A binding site made largely of loops, with oily side chains scattered among charged ones, poses an awkward chemical problem. A partner has to bury nonpolar surface while satisfying any polar groups it hides from water. The target here was such a site on SecB, the bacterial preprotein translocase subunit, and the binder was a 71-residue miniprotein. All structures and binding effects below were computed, and none was measured.

Target sequence: MASIGFKTYNFNHISYSKNKELDIENVDTFEVNSDFSAKVAFENEEAYIIMDCQIGNNKPNCPFIINMQLTGVFDIEYENDVEDKNSLKILLTQNAIAILYPYIRSLVSDLTSKANMFDTFIMPVVNVAKMMEENNRIEIVGLDKK

Starting binder: MKLLQKQTLPLNPDRYVELEYYKDDDGNREIKAKLYDKDGNLLKELEREYDSDSLEDANSESVREIFEEFQ

The two are predicted to dock like this:
């Protein structure tokens, strides 16, 4: 059995831009999509989760484009069953991402509110980790090499 | 009833969800969720009401319930 402990996070990149392709005169309703991906790196007794997030796009009905990259750092503790790669994989792809997602939600709210160009955009409270996994958006590096 | 925003979220490679957030003049809020296949065919549609001053609020259970029904 393995367990993880959250140590810290950093945003490596944060950007907000008004979408220059916004067709404000012909758009009734703004439509904002979300795209998430993650890489999980594993070294010694630590794990690093790098999440890339794009909120919005360059379509004519989208008001802004937000890009962020977040790194989360976690400690790994092993019990007598250290070879259970599936348990560790689940912890890193589900629990760790669930810990990090609220920081992304908060920043998106802050960026859109502070930009003050459009209504504050609030990301939904959903299991992003499950959606990312089912869309094959999570890459695990190094774990399979043992 | 005024449509505030639309969001699109990929549920899996074969399905995506479109969330529409509405607010009426009394401040009541609704979420309409539409499940589509990858070809754009509407498969399912659900509505939930919530009474909150903030979209970050406890009514996030409505969105979670919707996604559980779609999966």
């Amino acid at each position: 059995m393995a367990s993880i402990g959250f140590k810290t996070y950093n945003f490596n990149h944060i950007s907000y831009s008004k979408n220059k392709e916004l067709d404000i005169e012909n758009v009734d309703t703004f439509e904002v999509n979300s795209d998430f991906s993650a890489k999980v790196a594993f070294e010694n007794e630590e794990a690093y989760i790098i999440m890339d997030c794009q909120i919005g796009n360059n379509k004519p009905n989208c008001p802004f484009i937000i890009n962020m990259q977040l790194t989360g750092v976690f400690d790994i503790e092993y019990e007598n069953d250290v070879e259970d790669k599936n348990s560790l994989k689940i912890l890193l792809t589900q629990n760790a991402i669930a810990i990090l997602y609220p920081y992304i939600r908060s920043l998106v709210s802050d960026l859109t509110s502070k930009a003050n160009m459009f209504d504050t955009f609030i990301m939904p409270v959903v299991n992003v980790a499950k959606m990312m996994e089912e869309n094959n958006r999570i890459e695990i590096v190094g774990l399979d090499k043992k | 009833m005024k449509l505030l925003q639309k969001q699109t979220l990929p549920l899996n490679p074969d399905r995506y969800v479109e969330l529409e957030y509405y607010k009426d003049d009394d401040g009541n809020r609704e979420i309409k969720a539409k499940l589509y296949d990858k070809d754009g065919n509407l498969l399912k549609e659900l509505e939930r009401e919530y009474d909150s001053d903030s979209l970050e609020d406890a009514n996030s259970e409505s969105v979670r319930e919707i996604f559980e029904e779609f999966q």

The first candidate, E56D+R64K, altered two residues in the binder's helix. Their original contacts were unknown, because the starting design could not be placed reliably on SecB. Predicted affinity was essentially unchanged, and the start remained the running best. D56 formed a salt bridge with target R105, while K64 found no consistent partner.

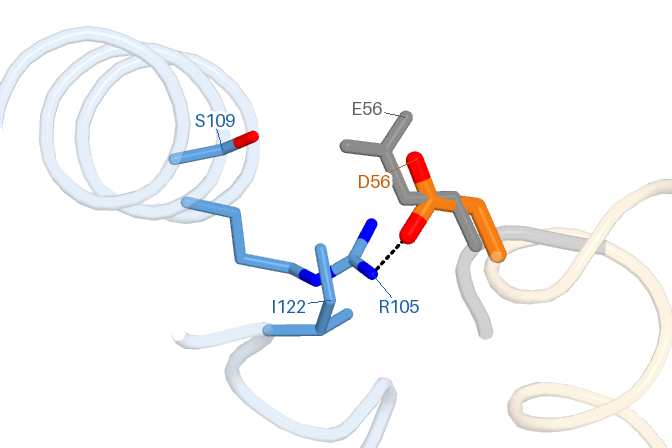
E56D is shown with target R105, S109 and I122, with the old side chain gray, the new one orange and target residues blue. The close-ups each come from a single predicted structure, whose polar contacts are dashed; the text follows the consensus of the predictions, so the two can differ.

Q7V+L11S changed the binder's first strand, again with no dependable starting contacts. Predicted affinity fell. The placement remained uncertain, so contacts could not explain why.

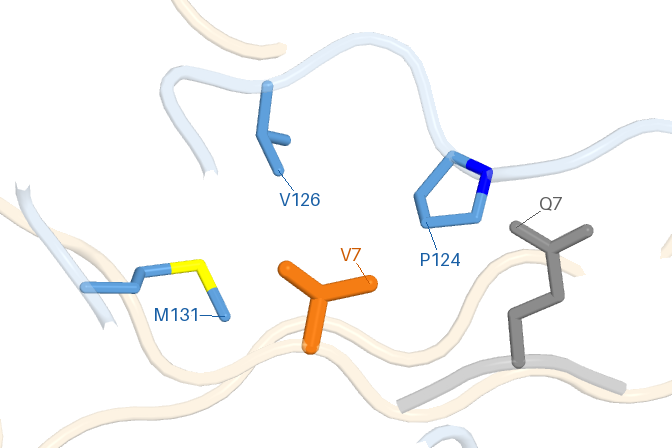
Q7V is shown with target P124, V126 and M131, with the old binder overlaid on the new pose.

N59L replaced a polar helix residue, also without known contacts, with leucine. The modelled interface improved greatly, and this became the running best. L59 rested against target I122 and P124. Leucine probably suited these nonpolar neighbours because it could be buried without leaving an amide short of hydrogen bonds.

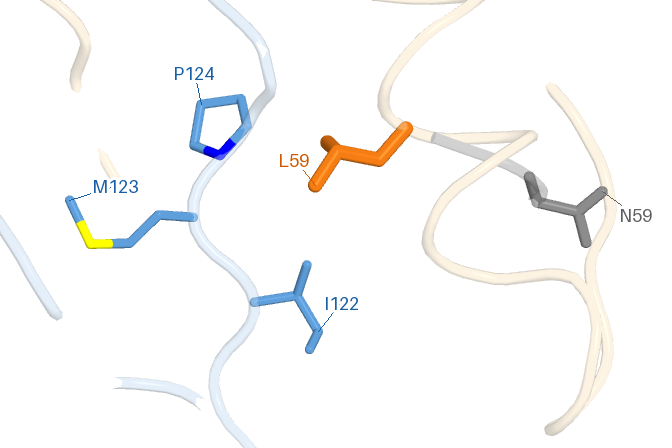
N59L is shown with target I122, M123 and P124, with the old binder overlaid on the new pose.

L11A+E56G trimmed two side chains. In the strand, L11 had touched target M131 and made a backbone hydrogen bond to N135; in the helix, E56 had paired with target R105 and leaned on I122. Predicted affinity was lower. Both replacements only grazed those partners, and new polar contacts from binder K6, Q7 and S60 did not compensate. Lost packing or a helix loosened by glycine could have been responsible.

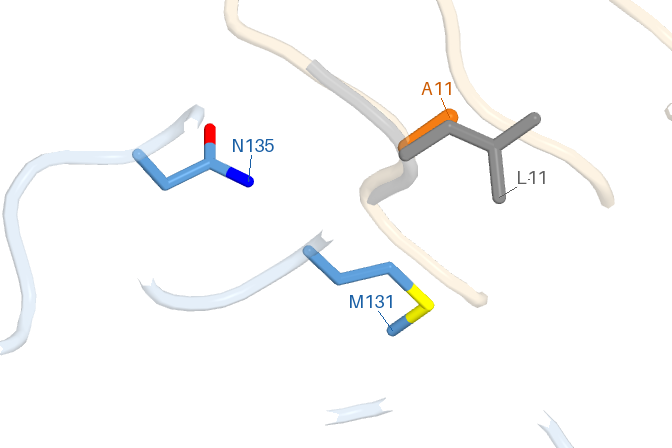
L11A is shown with target M131 and N135.

Q5M changed a strand glutamine that lay against target F30, V32 and F121. Predicted affinity held steady, so the substitution was not kept. Methionine met the same residues, although binder L9 lost contact with target M131. A long, flexible side chain seemed to serve here with or without a polar tip.

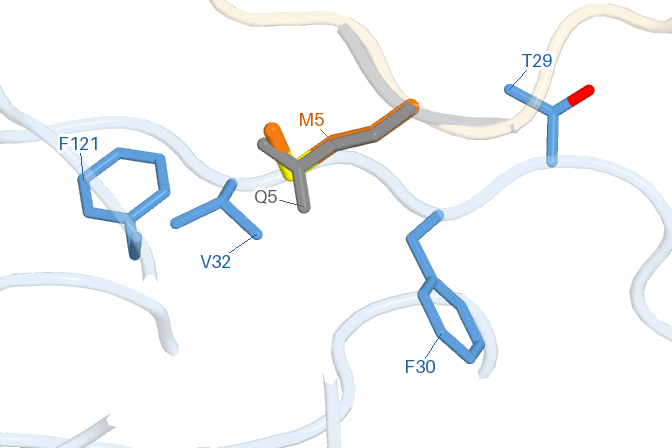
Q5M is shown with target T29, F30, V32 and F121.

In K2L+L55V, the strand lysine had only brushed target D28, while the helix leucine had nestled against target I122. The pair was predicted to weaken binding greatly. L2 had no stable contact, and V55 scarcely reached I122. Valine's shorter reach and poorer fit to helices offer a plausible explanation, but K2L may also have contributed.

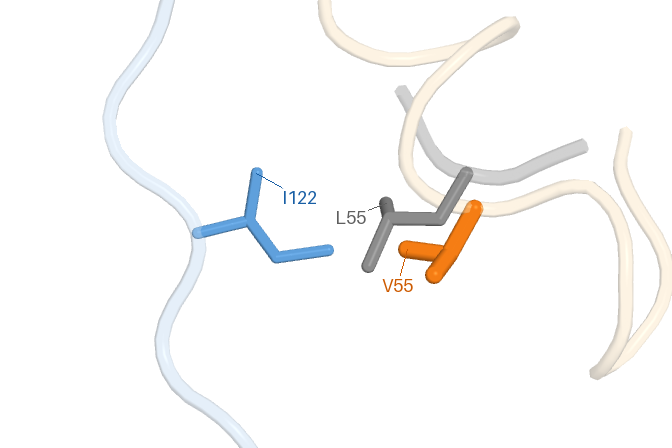
L55V is shown with target I122.

L11F+N12D altered adjacent strand residues: L11, which touched target M131 and N135, and N12, which lay against target E134. The modelled interface deteriorated sharply, and the binder could no longer be placed with confidence. The ring may have crowded its neighbours, or aspartate may have repelled E134.

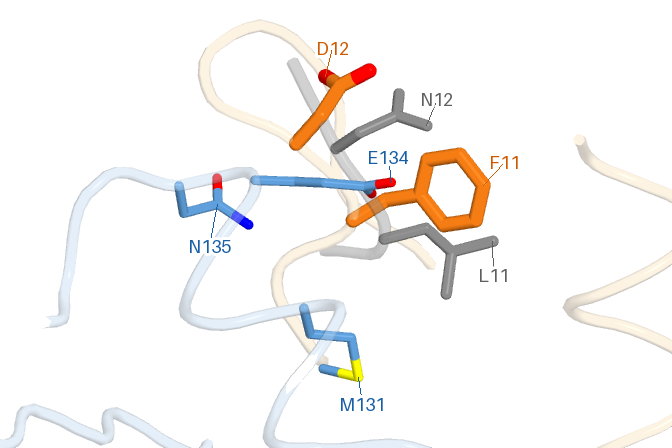
L11F and N12D are shown with target M131, E134 and N135.

S60N+F67V changed a helix serine that just reached target V125 and a helix phenylalanine that covered target V126 and M131. Predicted affinity rose, and both substitutions passed into the running best. N60 lay against V125 and hydrogen-bonded to its backbone, whereas V67 made no lasting contact. Binder K6, P10 and V63 gained packing against target T29, M131 and P124, respectively, while L9 lost M131. The new hydrogen bond may have helped, but so might the repacking after the ring's removal.

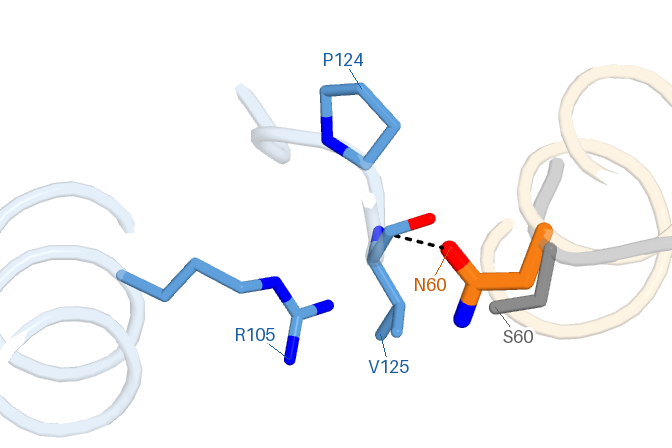
S60N is shown with target R105, P124 and V125.

L9Y enlarged a strand residue that sat against target P124. Predicted affinity fell. Tyrosine touched both P124 and M131, but binder P10 lost its own contact with M131, suggesting that the ring displaced useful packing.

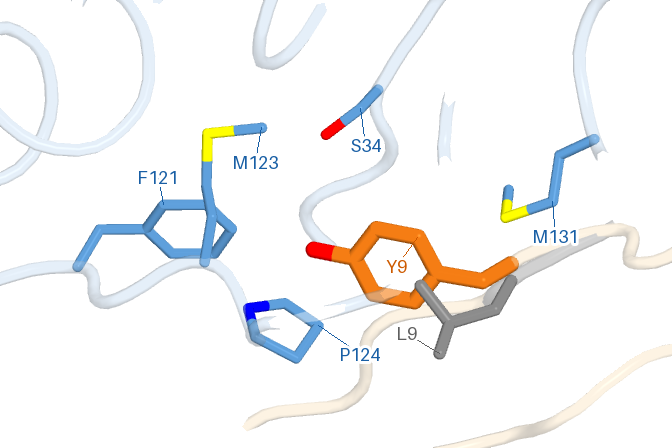
L9Y is shown with target S34, F121, M123, P124 and M131.

E56V removed the helix glutamate that bridged to target R105 and touched I122. Predicted affinity hardly moved, and E56 was retained. Valine kept the I122 contact without the salt bridge. The charge pair therefore seemed dispensable, perhaps because water competed well for both charges.

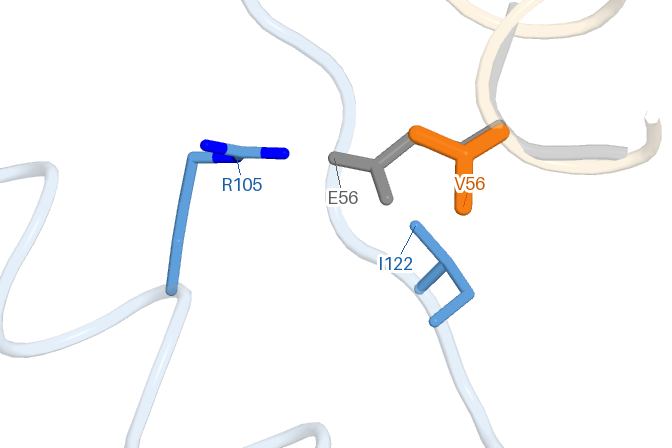
E56V is shown with target R105 and I122.

L4Q changed a strand residue that bonded to target F30 backbone to backbone. The modelled interface was about as good as before, and the running best stood. Q4 made the same hydrogen bond, which presumably depended little on the side chain.

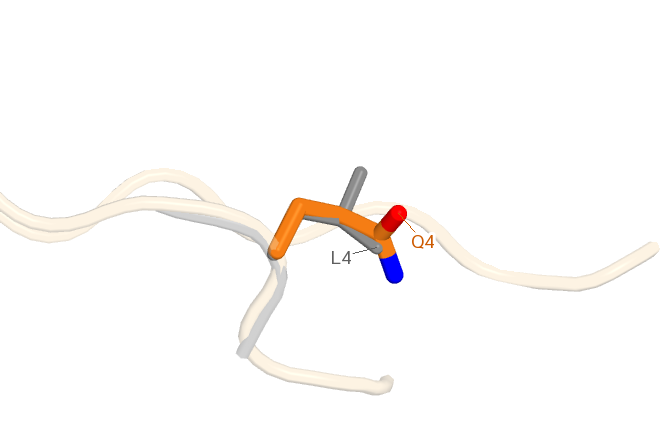
L4Q is shown with no target residue close enough to draw.

N12Q+R29K lengthened the residue beside target E134 and replaced a third-strand arginine that skimmed target D119. Predicted affinity dropped steeply. Q12 still touched E134, K29 had no regular partner, and binder Q5 and Q7 gained contact with target V32. These modest shifts did not explain so large a loss.

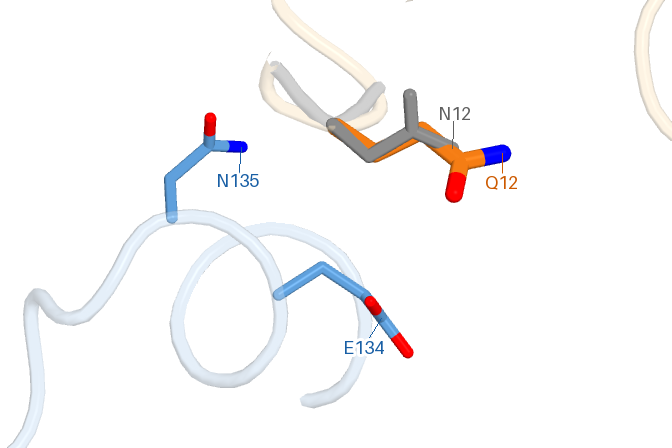
N12Q is shown with target E134 and N135.

F70S removed a ring from the binder's terminal loop, where it had made only glancing contact with target K130. Predicted affinity was much the same, and the change was not adopted. S70 stayed clear of SecB, while binder N12 gained a hydrogen bond to target E134. The ring apparently contributed little at the interface.

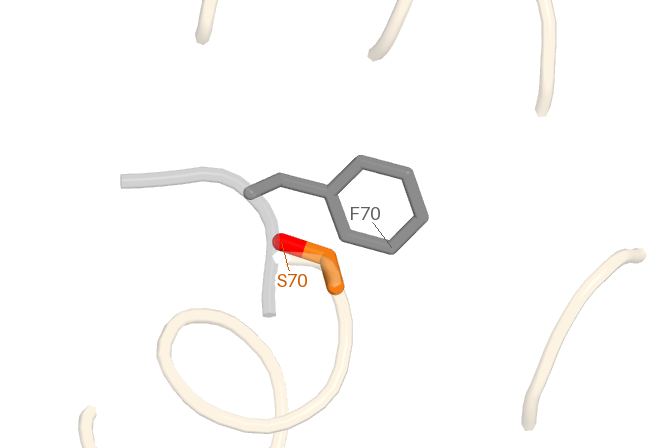
F70S is shown with no target residue close enough to draw.

L3F replaced a strand leucine that lay against target T29 and hydrogen-bonded to it through the backbone. This was predicted to weaken binding. F3 made no persistent contact, and binder K6 shifted from target T29 to E31, suggesting that this end of the strand had moved.

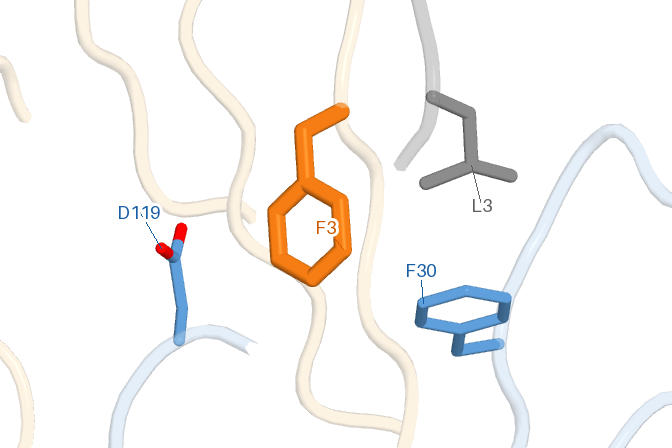
L3F is shown with target F30 and D119, with the old binder overlaid on the new pose.

L3Q put a polar side chain in place of the same leucine beside target T29. Predicted affinity was lower here too. Q3 touched target F30 instead, and despite new contacts from binder L4, K6 and Q7, binder Q5 lost F30 and L59 lost target P124. Since both an aromatic and a polar replacement gave up T29, leucine's shape probably helped seat the strand.

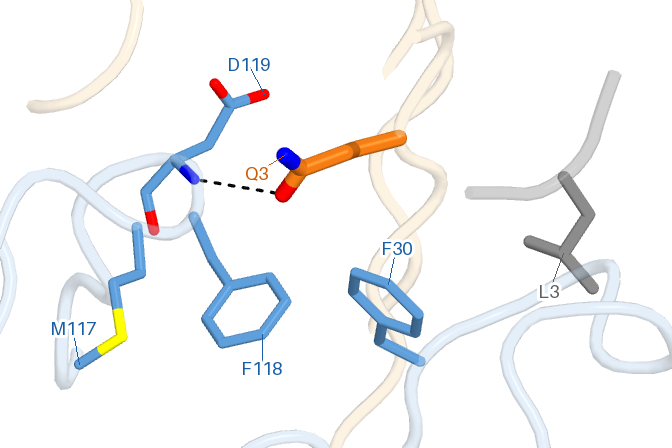
L3Q is shown with target F30, M117, F118 and D119, with the old binder overlaid on the new pose.

P13A+V63P removed a loop proline that lightly touched target E134 and N135, and replaced a helix valine resting on target P124 and V126. Predicted affinity fell sharply, and no reliable placement remained. Proline cannot donate the backbone hydrogen bond a helix needs, making V63P the likelier cause, though it was not tested alone.

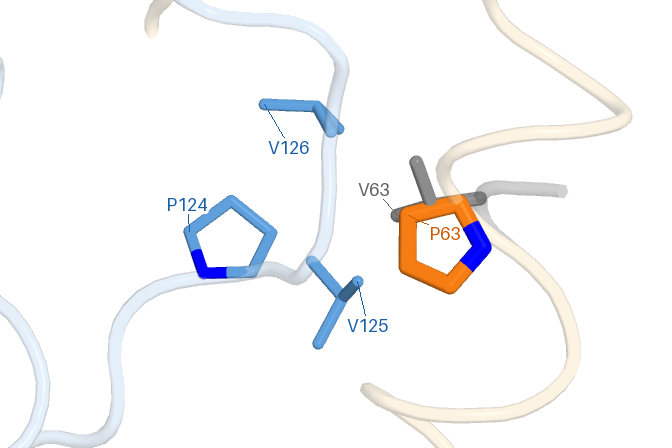
V63P is shown with target P124, V125 and V126.

T8N+N60E changed a strand threonine whose backbone bonded to target N33, along with the helix asparagine that bonded to target V125. The modelled interface deteriorated. N8 kept its backbone bond and added a hydrogen bond to target E31, and binder K6 moved from T29 to E31. E60 still touched V125 but lost the hydrogen bond, plausibly because a carboxylate cannot donate one. That loss may have mattered, though the substitutions were not separated.

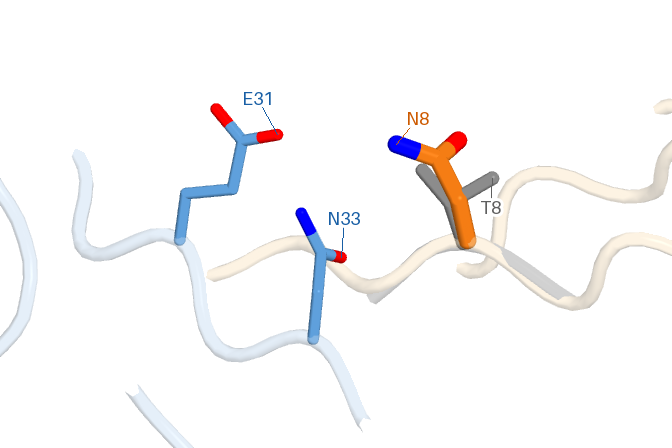
T8N is shown with target E31 and N33.

Q7W put tryptophan where a strand glutamine had rested against target F121. Predicted affinity was far lower, and the binder's position became uncertain. The bulky ring may have had too little room between the strand and SecB.

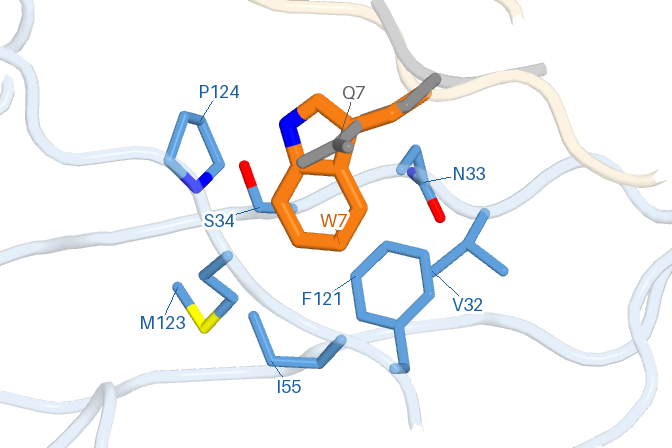
Q7W is shown with target V32, N33, S34, I55, F121, M123 and P124.

The best design overall carried N59L+S60N+F67V. Its predicted affinity was far higher than the start's, and its interface was modelled with confidence.

Final binder: MKLLQKQTLPLNPDRYVELEYYKDDDGNREIKAKLYDKDGNLLKELEREYDSDSLEDALNESVREIVEEFQ

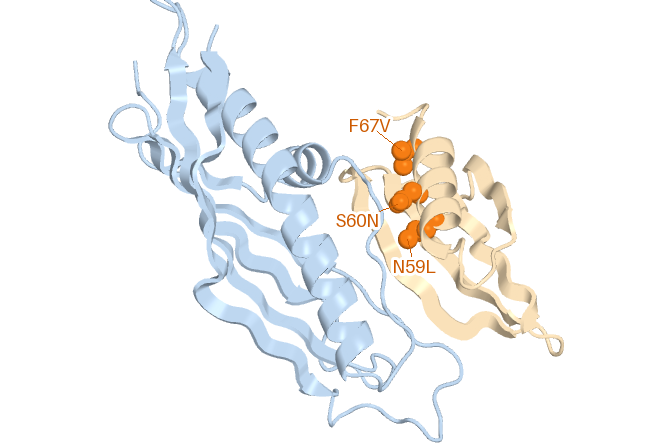
The final complex is shown with the target pale blue, the binder pale orange and the side chains that differ from the start as orange spheres.

Against this SecB site, the predictions favor a strand and a helix working together. Binder residues 3 to 8 hydrogen-bond through their backbones along target T29 to N33, with leucine preferred at binder position 3. Position 4 tolerates glutamine, and position 5 accepts glutamine or methionine against target F30 and F121. Binder L9, P10 and L11 cover target P124 and M131.

On the binder's helix, the clearest predicted preference is for leucine over asparagine at 59, against target I122 and P124. Paired substitutions give weaker support to leucine at 55, valine at 63 and a hydrogen-bond donor such as asparagine at 60, facing the backbone of target V125. Binder position 56 can touch target I122 without needing a charge. The predictions discourage aromatic rings at binder positions 3, 7 and 9 and, less certainly, changes at 11 and 12 or glycine and proline within the helix.